Interviewer: A glutamate on a strand of the target, a DUF3519 domain-containing protein from Helicobacter pylori, offers our nanobody a negative charge beside a helical patch.

The target sequence is: HNYSEFKNDGLGAINKLLETKKGFVAGAFHKQGLGDIDLVWGKGGKDGYGLAHILERRMQNNKDLKQSEKEKYALSIVKSIPNIIHNGAFKRDSKNRAYIEYQGIKVGLKDNWMGDNLKNKWVITAYEDIRE

The starting nanobody is: QVQLVESGGGSAQPGGSLRLSCAVSGSIRNIRYRGWFRQAPGKQRELVARINRIIDFENYADSVKGRFTISRDNGWNTVYLQSNSLKPEDSAVYYCNVTIFDDPTGRYEHYWGQGTQVTVSS

Backbone model:
């Protein structure tokens, strides 16, 4: 299900998908030079993607935190995605994987879905690059 | 160029409160963390609390959780530490910190204030 009412409303798209825990928003973000970027709820687990994957993996990042703090951290990453996309620079790594990076925080992108090429790129993951 | 101006230190009774402030000025790019550290006599400097500016996420030392609250204004010009339920073991020099992320090198750089004394009577 496409919650199209949240096109170009990244925070609105995030909040809707957090509420429903399913579906997607086509064109939730727009970045000059890349075009529209979709946001999906996705799934967790092995080969996970989307908001579900981000939440699951970010709760695993901070083993020293209590559960409520882990959840807050994961939500902080998810809610930062609009800022990262807006202010960050598009890049590709050595394996040609696309991402947008803002000050060490990365939003991973893909341009296909199960082998089918898509018009828009979509958010597969987000995380901070910890190199302290 | 980076200027950190601390205020709000002083003396308190056990169970009392102090509010520390740290204003930052100058040309600062790539601020990753704003925070507070402290150092008691004979001890190493330790993290008290910090905020990740990019994701607006707060970390606290276990010894201050539930008693101290870090906060900031909307423009990130000033960061505050509300220190409640103070104990004698909270006595230390408190240092304001700015940590920047240098994107080309992937390294962090730290900027420190001069420190403000907090003394909780025993």

How should I read the rounds?

Designer: Every structure and outcome here is predicted rather than measured. Each round mutates the reference, the best design so far. Mutated residues are the binder's, and the partners they touch are the target's.

Interviewer: In CDR1, R32 salt-bridges E128 and hydrogen-bonds to Q103's backbone, while CDR3's P104 has no steady partner. Would you expect R32Y with P104S to help engagement?

Designer: No, it should hinder it. Y32 hydrogen-bonds to E128 and touches I105 and I130, while S104 stays free. Losing the charge pair may contribute.

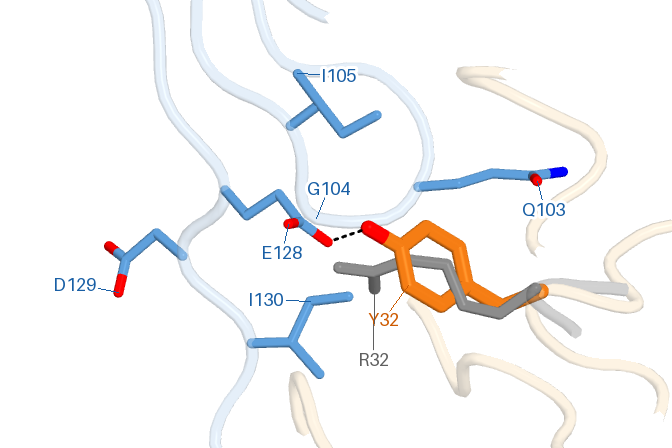
R32Y near target Q103 and E128, with the old side chain gray, the new orange and target residues blue. The close-ups each come from a single predicted structure, whose polar contacts are dashed; the text follows the consensus of the predictions, so the two can differ.

Interviewer: CDR2's N52 and N59 graze E128 and L65 respectively, and CDR3's G106 grazes R131. Are N52R, N59S and G106A harmful or helpful together?

Designer: Harmful, by prediction. No reliable pose emerges, so contacts can't say why.

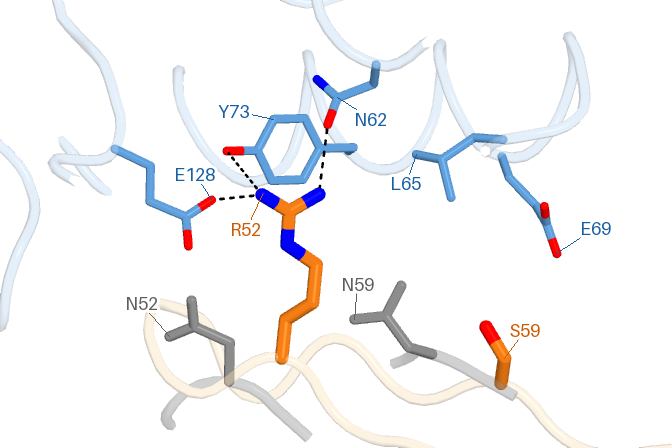
N52R and N59S near target L65, E69 and E128.

Interviewer: CDR1's Y33 brushes E128, and CDR3's Y108 rests on E132. How does Y33V with Y108H fare?

Designer: It is predicted to fare better and becomes the reference. V33 has no steady partner, H108 lies against I130 and pairs backbones with R131, and binder H110 gains a hydrogen bond to E132. CDR3 may fit the target's tail better, though neither mutation is isolated.

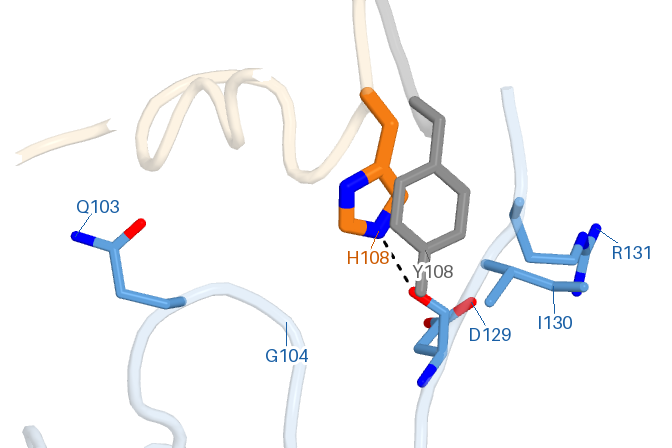
Y108H near target I130 and R131, with the old binder laid onto the new pose.

Interviewer: N52 now hydrogen-bonds to E128. Does N52K bind less well than the reference?

Designer: No, it is predicted to bind better, and it is kept. K52 lies against E128 and forms a salt bridge, which probably suits the carboxylate better than a neutral amide does.

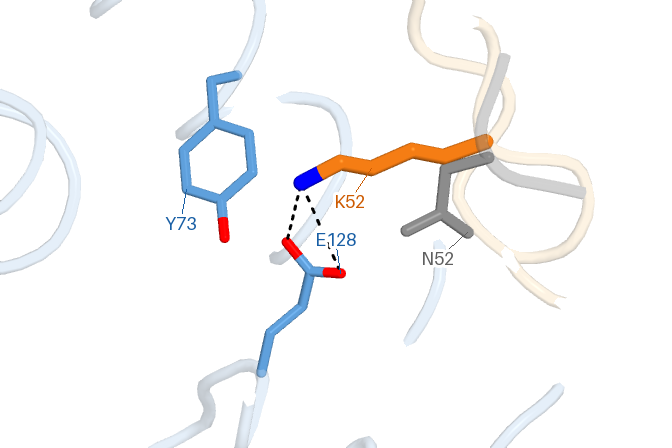
N52K near target Y73 and E128.

Interviewer: CDR2's I55 nestles against Y73, S76, I77 and S80 on the helix. Should I55F help?

Designer: No, it should greatly hinder engagement. No dependable pose remains, perhaps because the ring is too bulky for that patch.

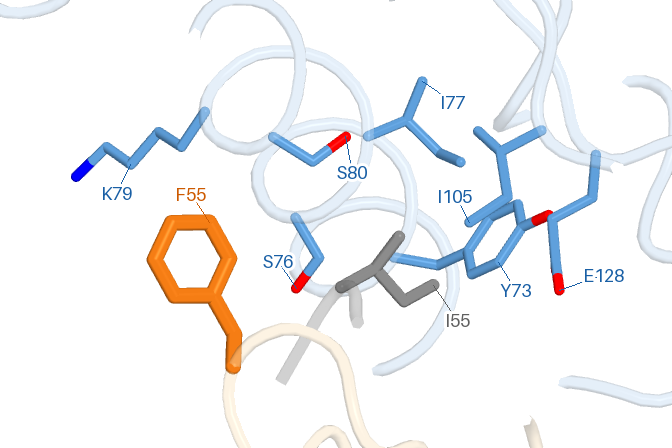
I55F laid onto the earlier pose, near target Y73, S76, I77 and S80.

Interviewer: V33 has no steady partner, CDR3's F101 touches Q103 and G104, and H108 touches I130 and hydrogen-bonds to the D129 and R131 backbones. Are V33S, F101Y and H108L harmful or helpful?

Designer: Helpful in the model, so all three carry forward. S33 stays free, and L108 keeps the I130 contact and backbone pairing. Y101 adds a hydrogen bond to target E101 and contact with D129, whose backbone now bonds to binder R32. The tyrosine hydroxyl may help, but its share is unknown.

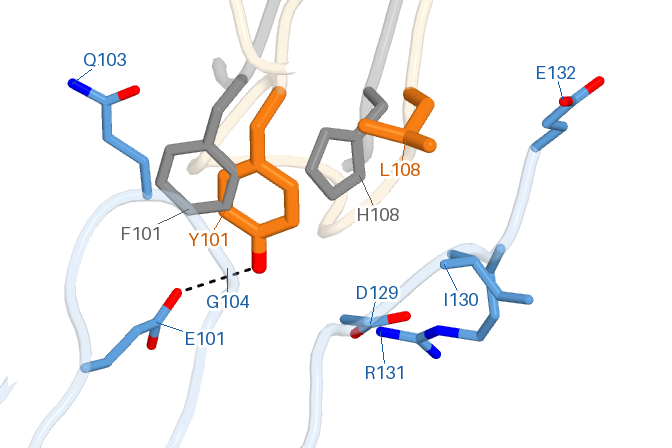
H108L and F101Y near target E101, D129 and I130.

Interviewer: R32 now bonds to the Q103 and D129 backbones, touches I105 and salt-bridges E128. Does R32Y alone bind less well?

Designer: Yes, far less well by prediction, with no trustworthy pose. In this setting, tyrosine apparently can't replace arginine's network.

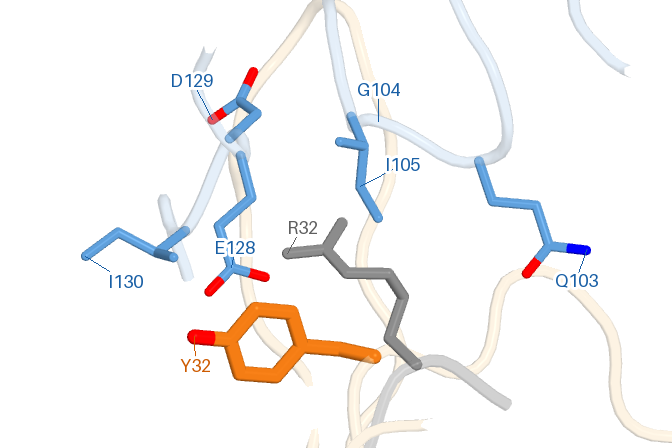
R32Y laid onto the earlier pose, near target Q103, E128 and D129.

Interviewer: In CDR3, T99 has no steady partner, while R107 lies against E132 and bonds to its backbone. Would T99Q with R107S help?

Designer: No, it should hinder engagement severely. Q99 only grazes E132, and S107 only grazes R131. Serine is probably too short to hold the target's last residue.

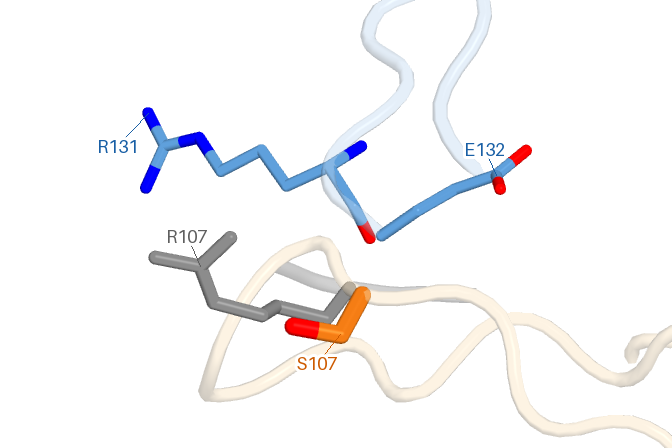
R107S near target R131 and E132.

Interviewer: CDR1's N30 and I31 brush Q103, and R107 holds E132. Are N30G, I31L and R107S harmful or helpful?

Designer: Very harmful, by prediction. G30 and L31 still brush Q103, but S107 has no steady partner and binder L108 loses its backbone pairing, suggesting a looser grip on the tail.

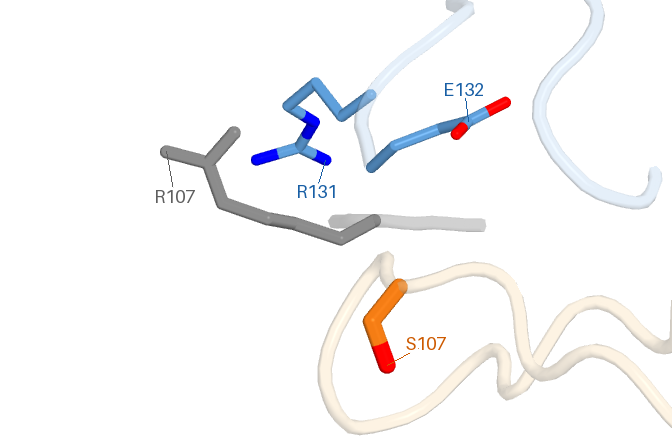
R107S beside target R131 and E132.

Interviewer: R32 and K52 both salt-bridge E128. How does R32S with K52H fare?

Designer: Far worse in the model, without a credible pose. Serine is short and histidine mostly neutral, so E128 probably loses both positive partners.

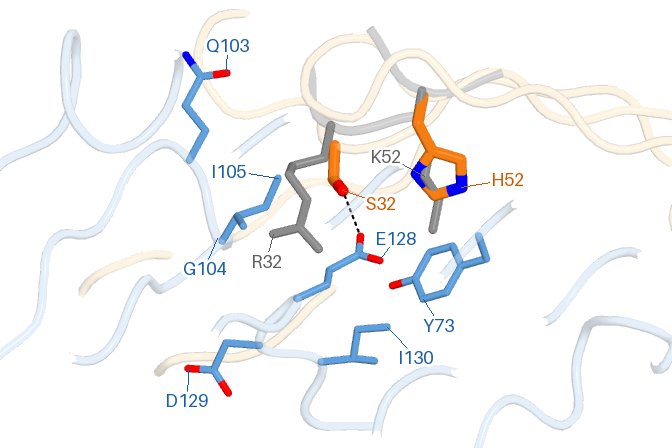
R32S and K52H near target Y73, Q103 and E128.

Interviewer: CDR2's R53 only skims Y102 and Q103. Does R53V bind less well?

Designer: Yes, predicted binding is weaker. V53 makes no steady contact. Binder N30 gains a bond to Q103, but binder R29 loses its own, and R32 loses its bond to D129. The harm may be indirect, through a shift in CDR1.

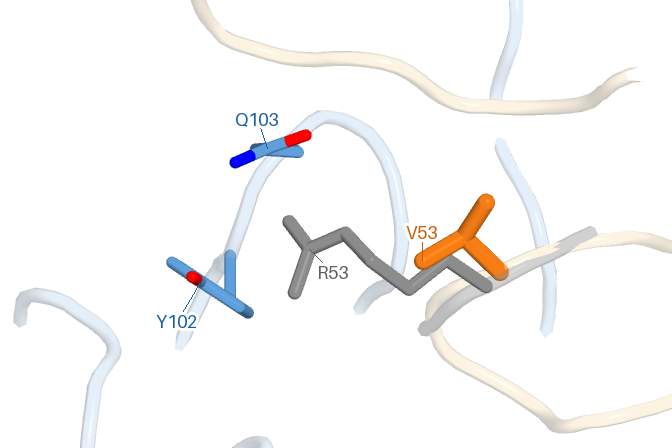
R53V near target Y102 and Q103.

Interviewer: I55 sits on the helix, and R107 on E132. Would you expect I55V with R107H to help?

Designer: No, it should hurt badly. V55 touches I77 and I105 but gives up Y73, S76 and S80, while H107 rests on R131 instead of E132. Either shorter side chain could be responsible.

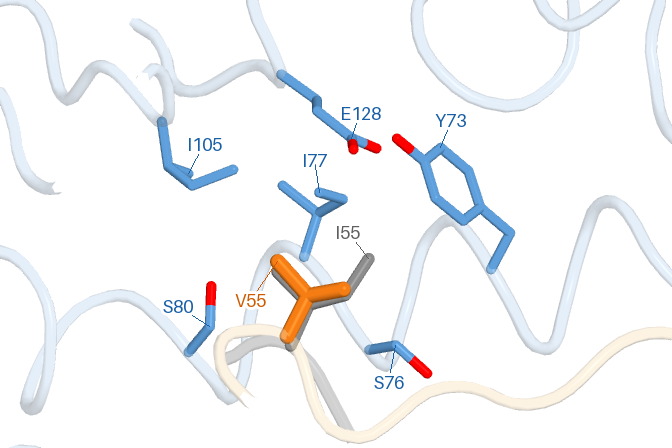
I55V near target Y73, I77 and I105.

Interviewer: I31 brushes Q103, while R32 links Q103, I105, E128 and D129. Is I31L with R32Y harmful or helpful?

Designer: Neither. It is predicted to be roughly neutral, so the reference stays. L31 still brushes Q103, Y32 bonds to E128 and touches I130, and binder N30 and R53 gain bonds to Q103, though other contacts go. Since R32Y alone fares far worse, leucine may let the loop accommodate tyrosine.

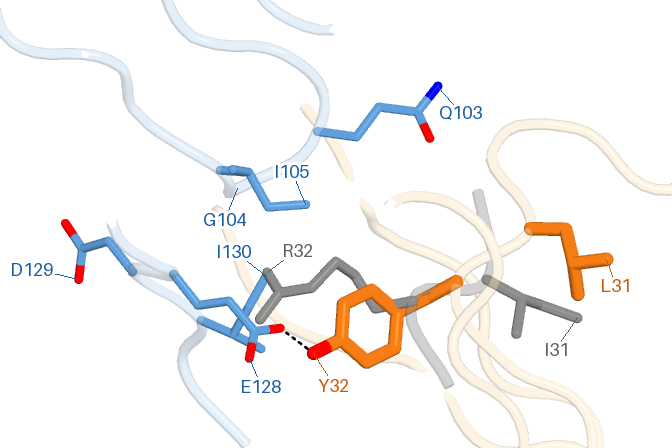
R32Y and I31L near target Q103, E128 and I130.

Interviewer: How does R107S fare alone, replacing the arginine that holds E132?

Designer: It is predicted to fare far worse. S107 merely grazes R131. This isolates the mutation, which could account for both earlier setbacks containing it.

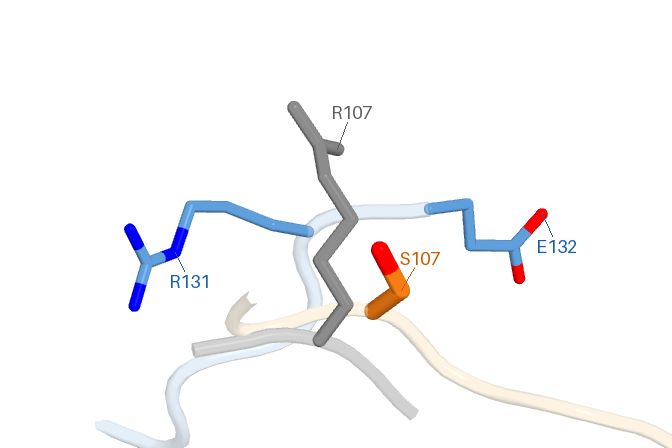
R107S with target R131 and E132.

Interviewer: N59 rests on L65, while Y101 bonds to target E101 and touches Q103, G104 and D129. Does N59G with Y101R bind less well?

Designer: Yes, in the model. G59 only skims E69 and K72, R101 sits near target R131, and binder R32 loses its salt bridge. Repulsion between positive charges and lost packing may both contribute.

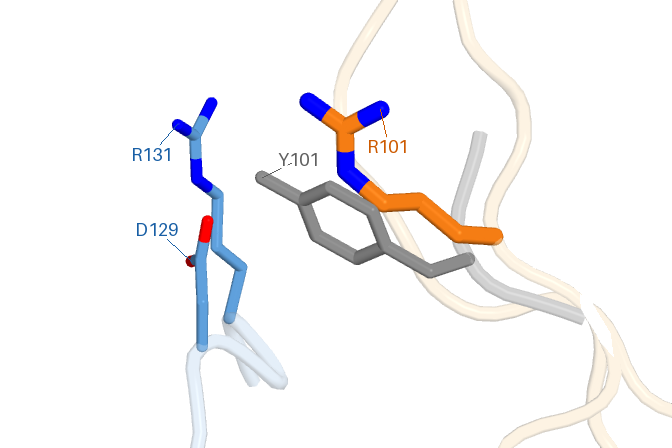
Y101R near target D129 and R131, with the old binder laid onto the new pose.

Interviewer: R107 holds E132, while L108 touches I130 and pairs backbones with R131. Should R107T with L108A help?

Designer: No, it should hinder engagement greatly. T107 just brushes R131, and A108 keeps the backbone bond but loses I130. Backbone pairing alone seems insufficient here.

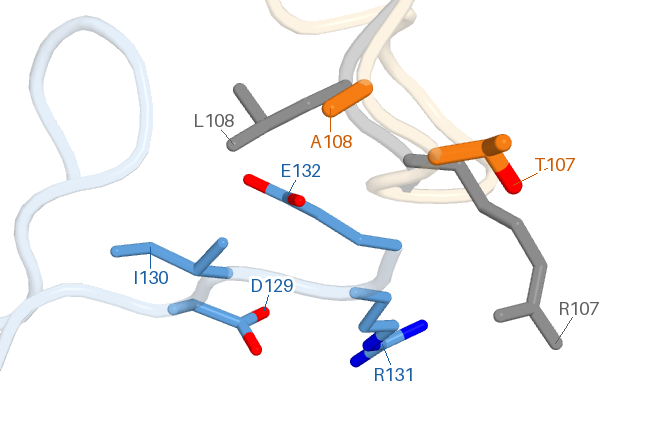
L108A and R107T near target I130, R131 and E132.

Interviewer: In CDR2, D56 grazes S76, and E58's backbone bonds to K72. Is D56S with E58I harmful or helpful?

Designer: Very harmful, by prediction. S56 still grazes S76, I58 has no steady partner, and binder R32 lets go of Q103 and I105. Removing two negative charges near K72 may matter, but the contacts don't settle it.

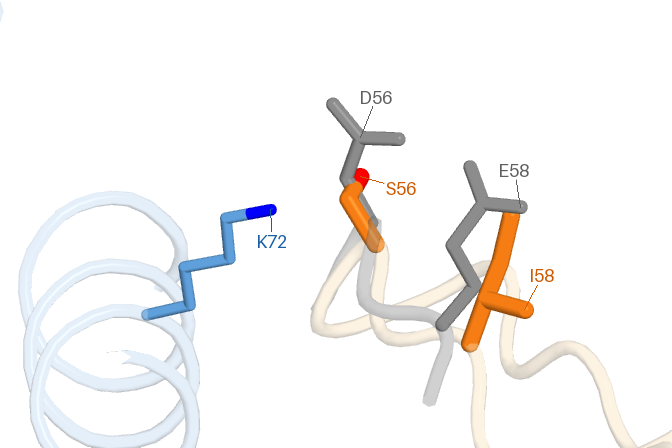
D56S and E58I near target K72.

Interviewer: Which design comes out best overall?

Designer: The reference from round six, carrying Y33S, N52K, F101Y and Y108L relative to the start. It is predicted to bind far better than the starting nanobody, with a confidently modelled interface.

Its sequence is: QVQLVESGGGSAQPGGSLRLSCAVSGSIRNIRSRGWFRQAPGKQRELVARIKRIIDFENYADSVKGRFTISRDNGWNTVYLQSNSLKPEDSAVYYCNVTIYDDPTGRLEHYWGQGTQVTVSS

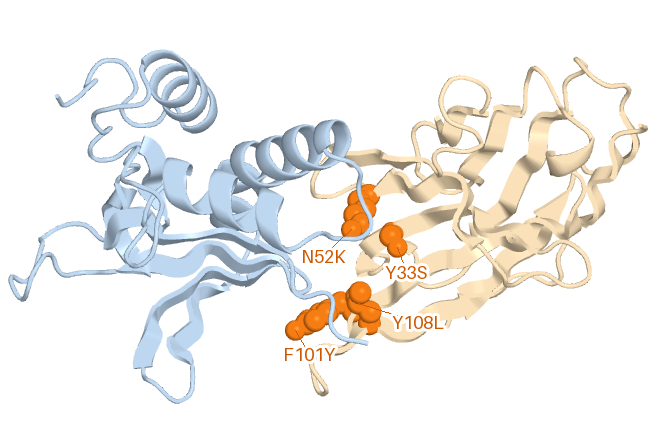
The final complex, target pale blue and binder pale orange, with side chains that differ from the start as orange spheres.

Interviewer: What does this target want from a binder?

Designer: The predictions favor long, positive side chains around target E128, supplied by R32 and K52. They favor hydrophobic CDR2 residues, with I54 against Y102, Q103 and I105, and I55 and F57 on the helix. In CDR3, they favor tyrosine at 101 bonding to target E101, arginine at 107 reaching E132, and leucine at 108 covering I130 while its backbone pairs with R131.

They argue against phenylalanine at binder position 55, a short side chain at 107, valine at 53, and tyrosine at 32 unless leucine accompanies it at 31. Arginine at 101 and removal of the acids at 56 and 58 also look unfavorable, though that evidence comes only from combined mutations.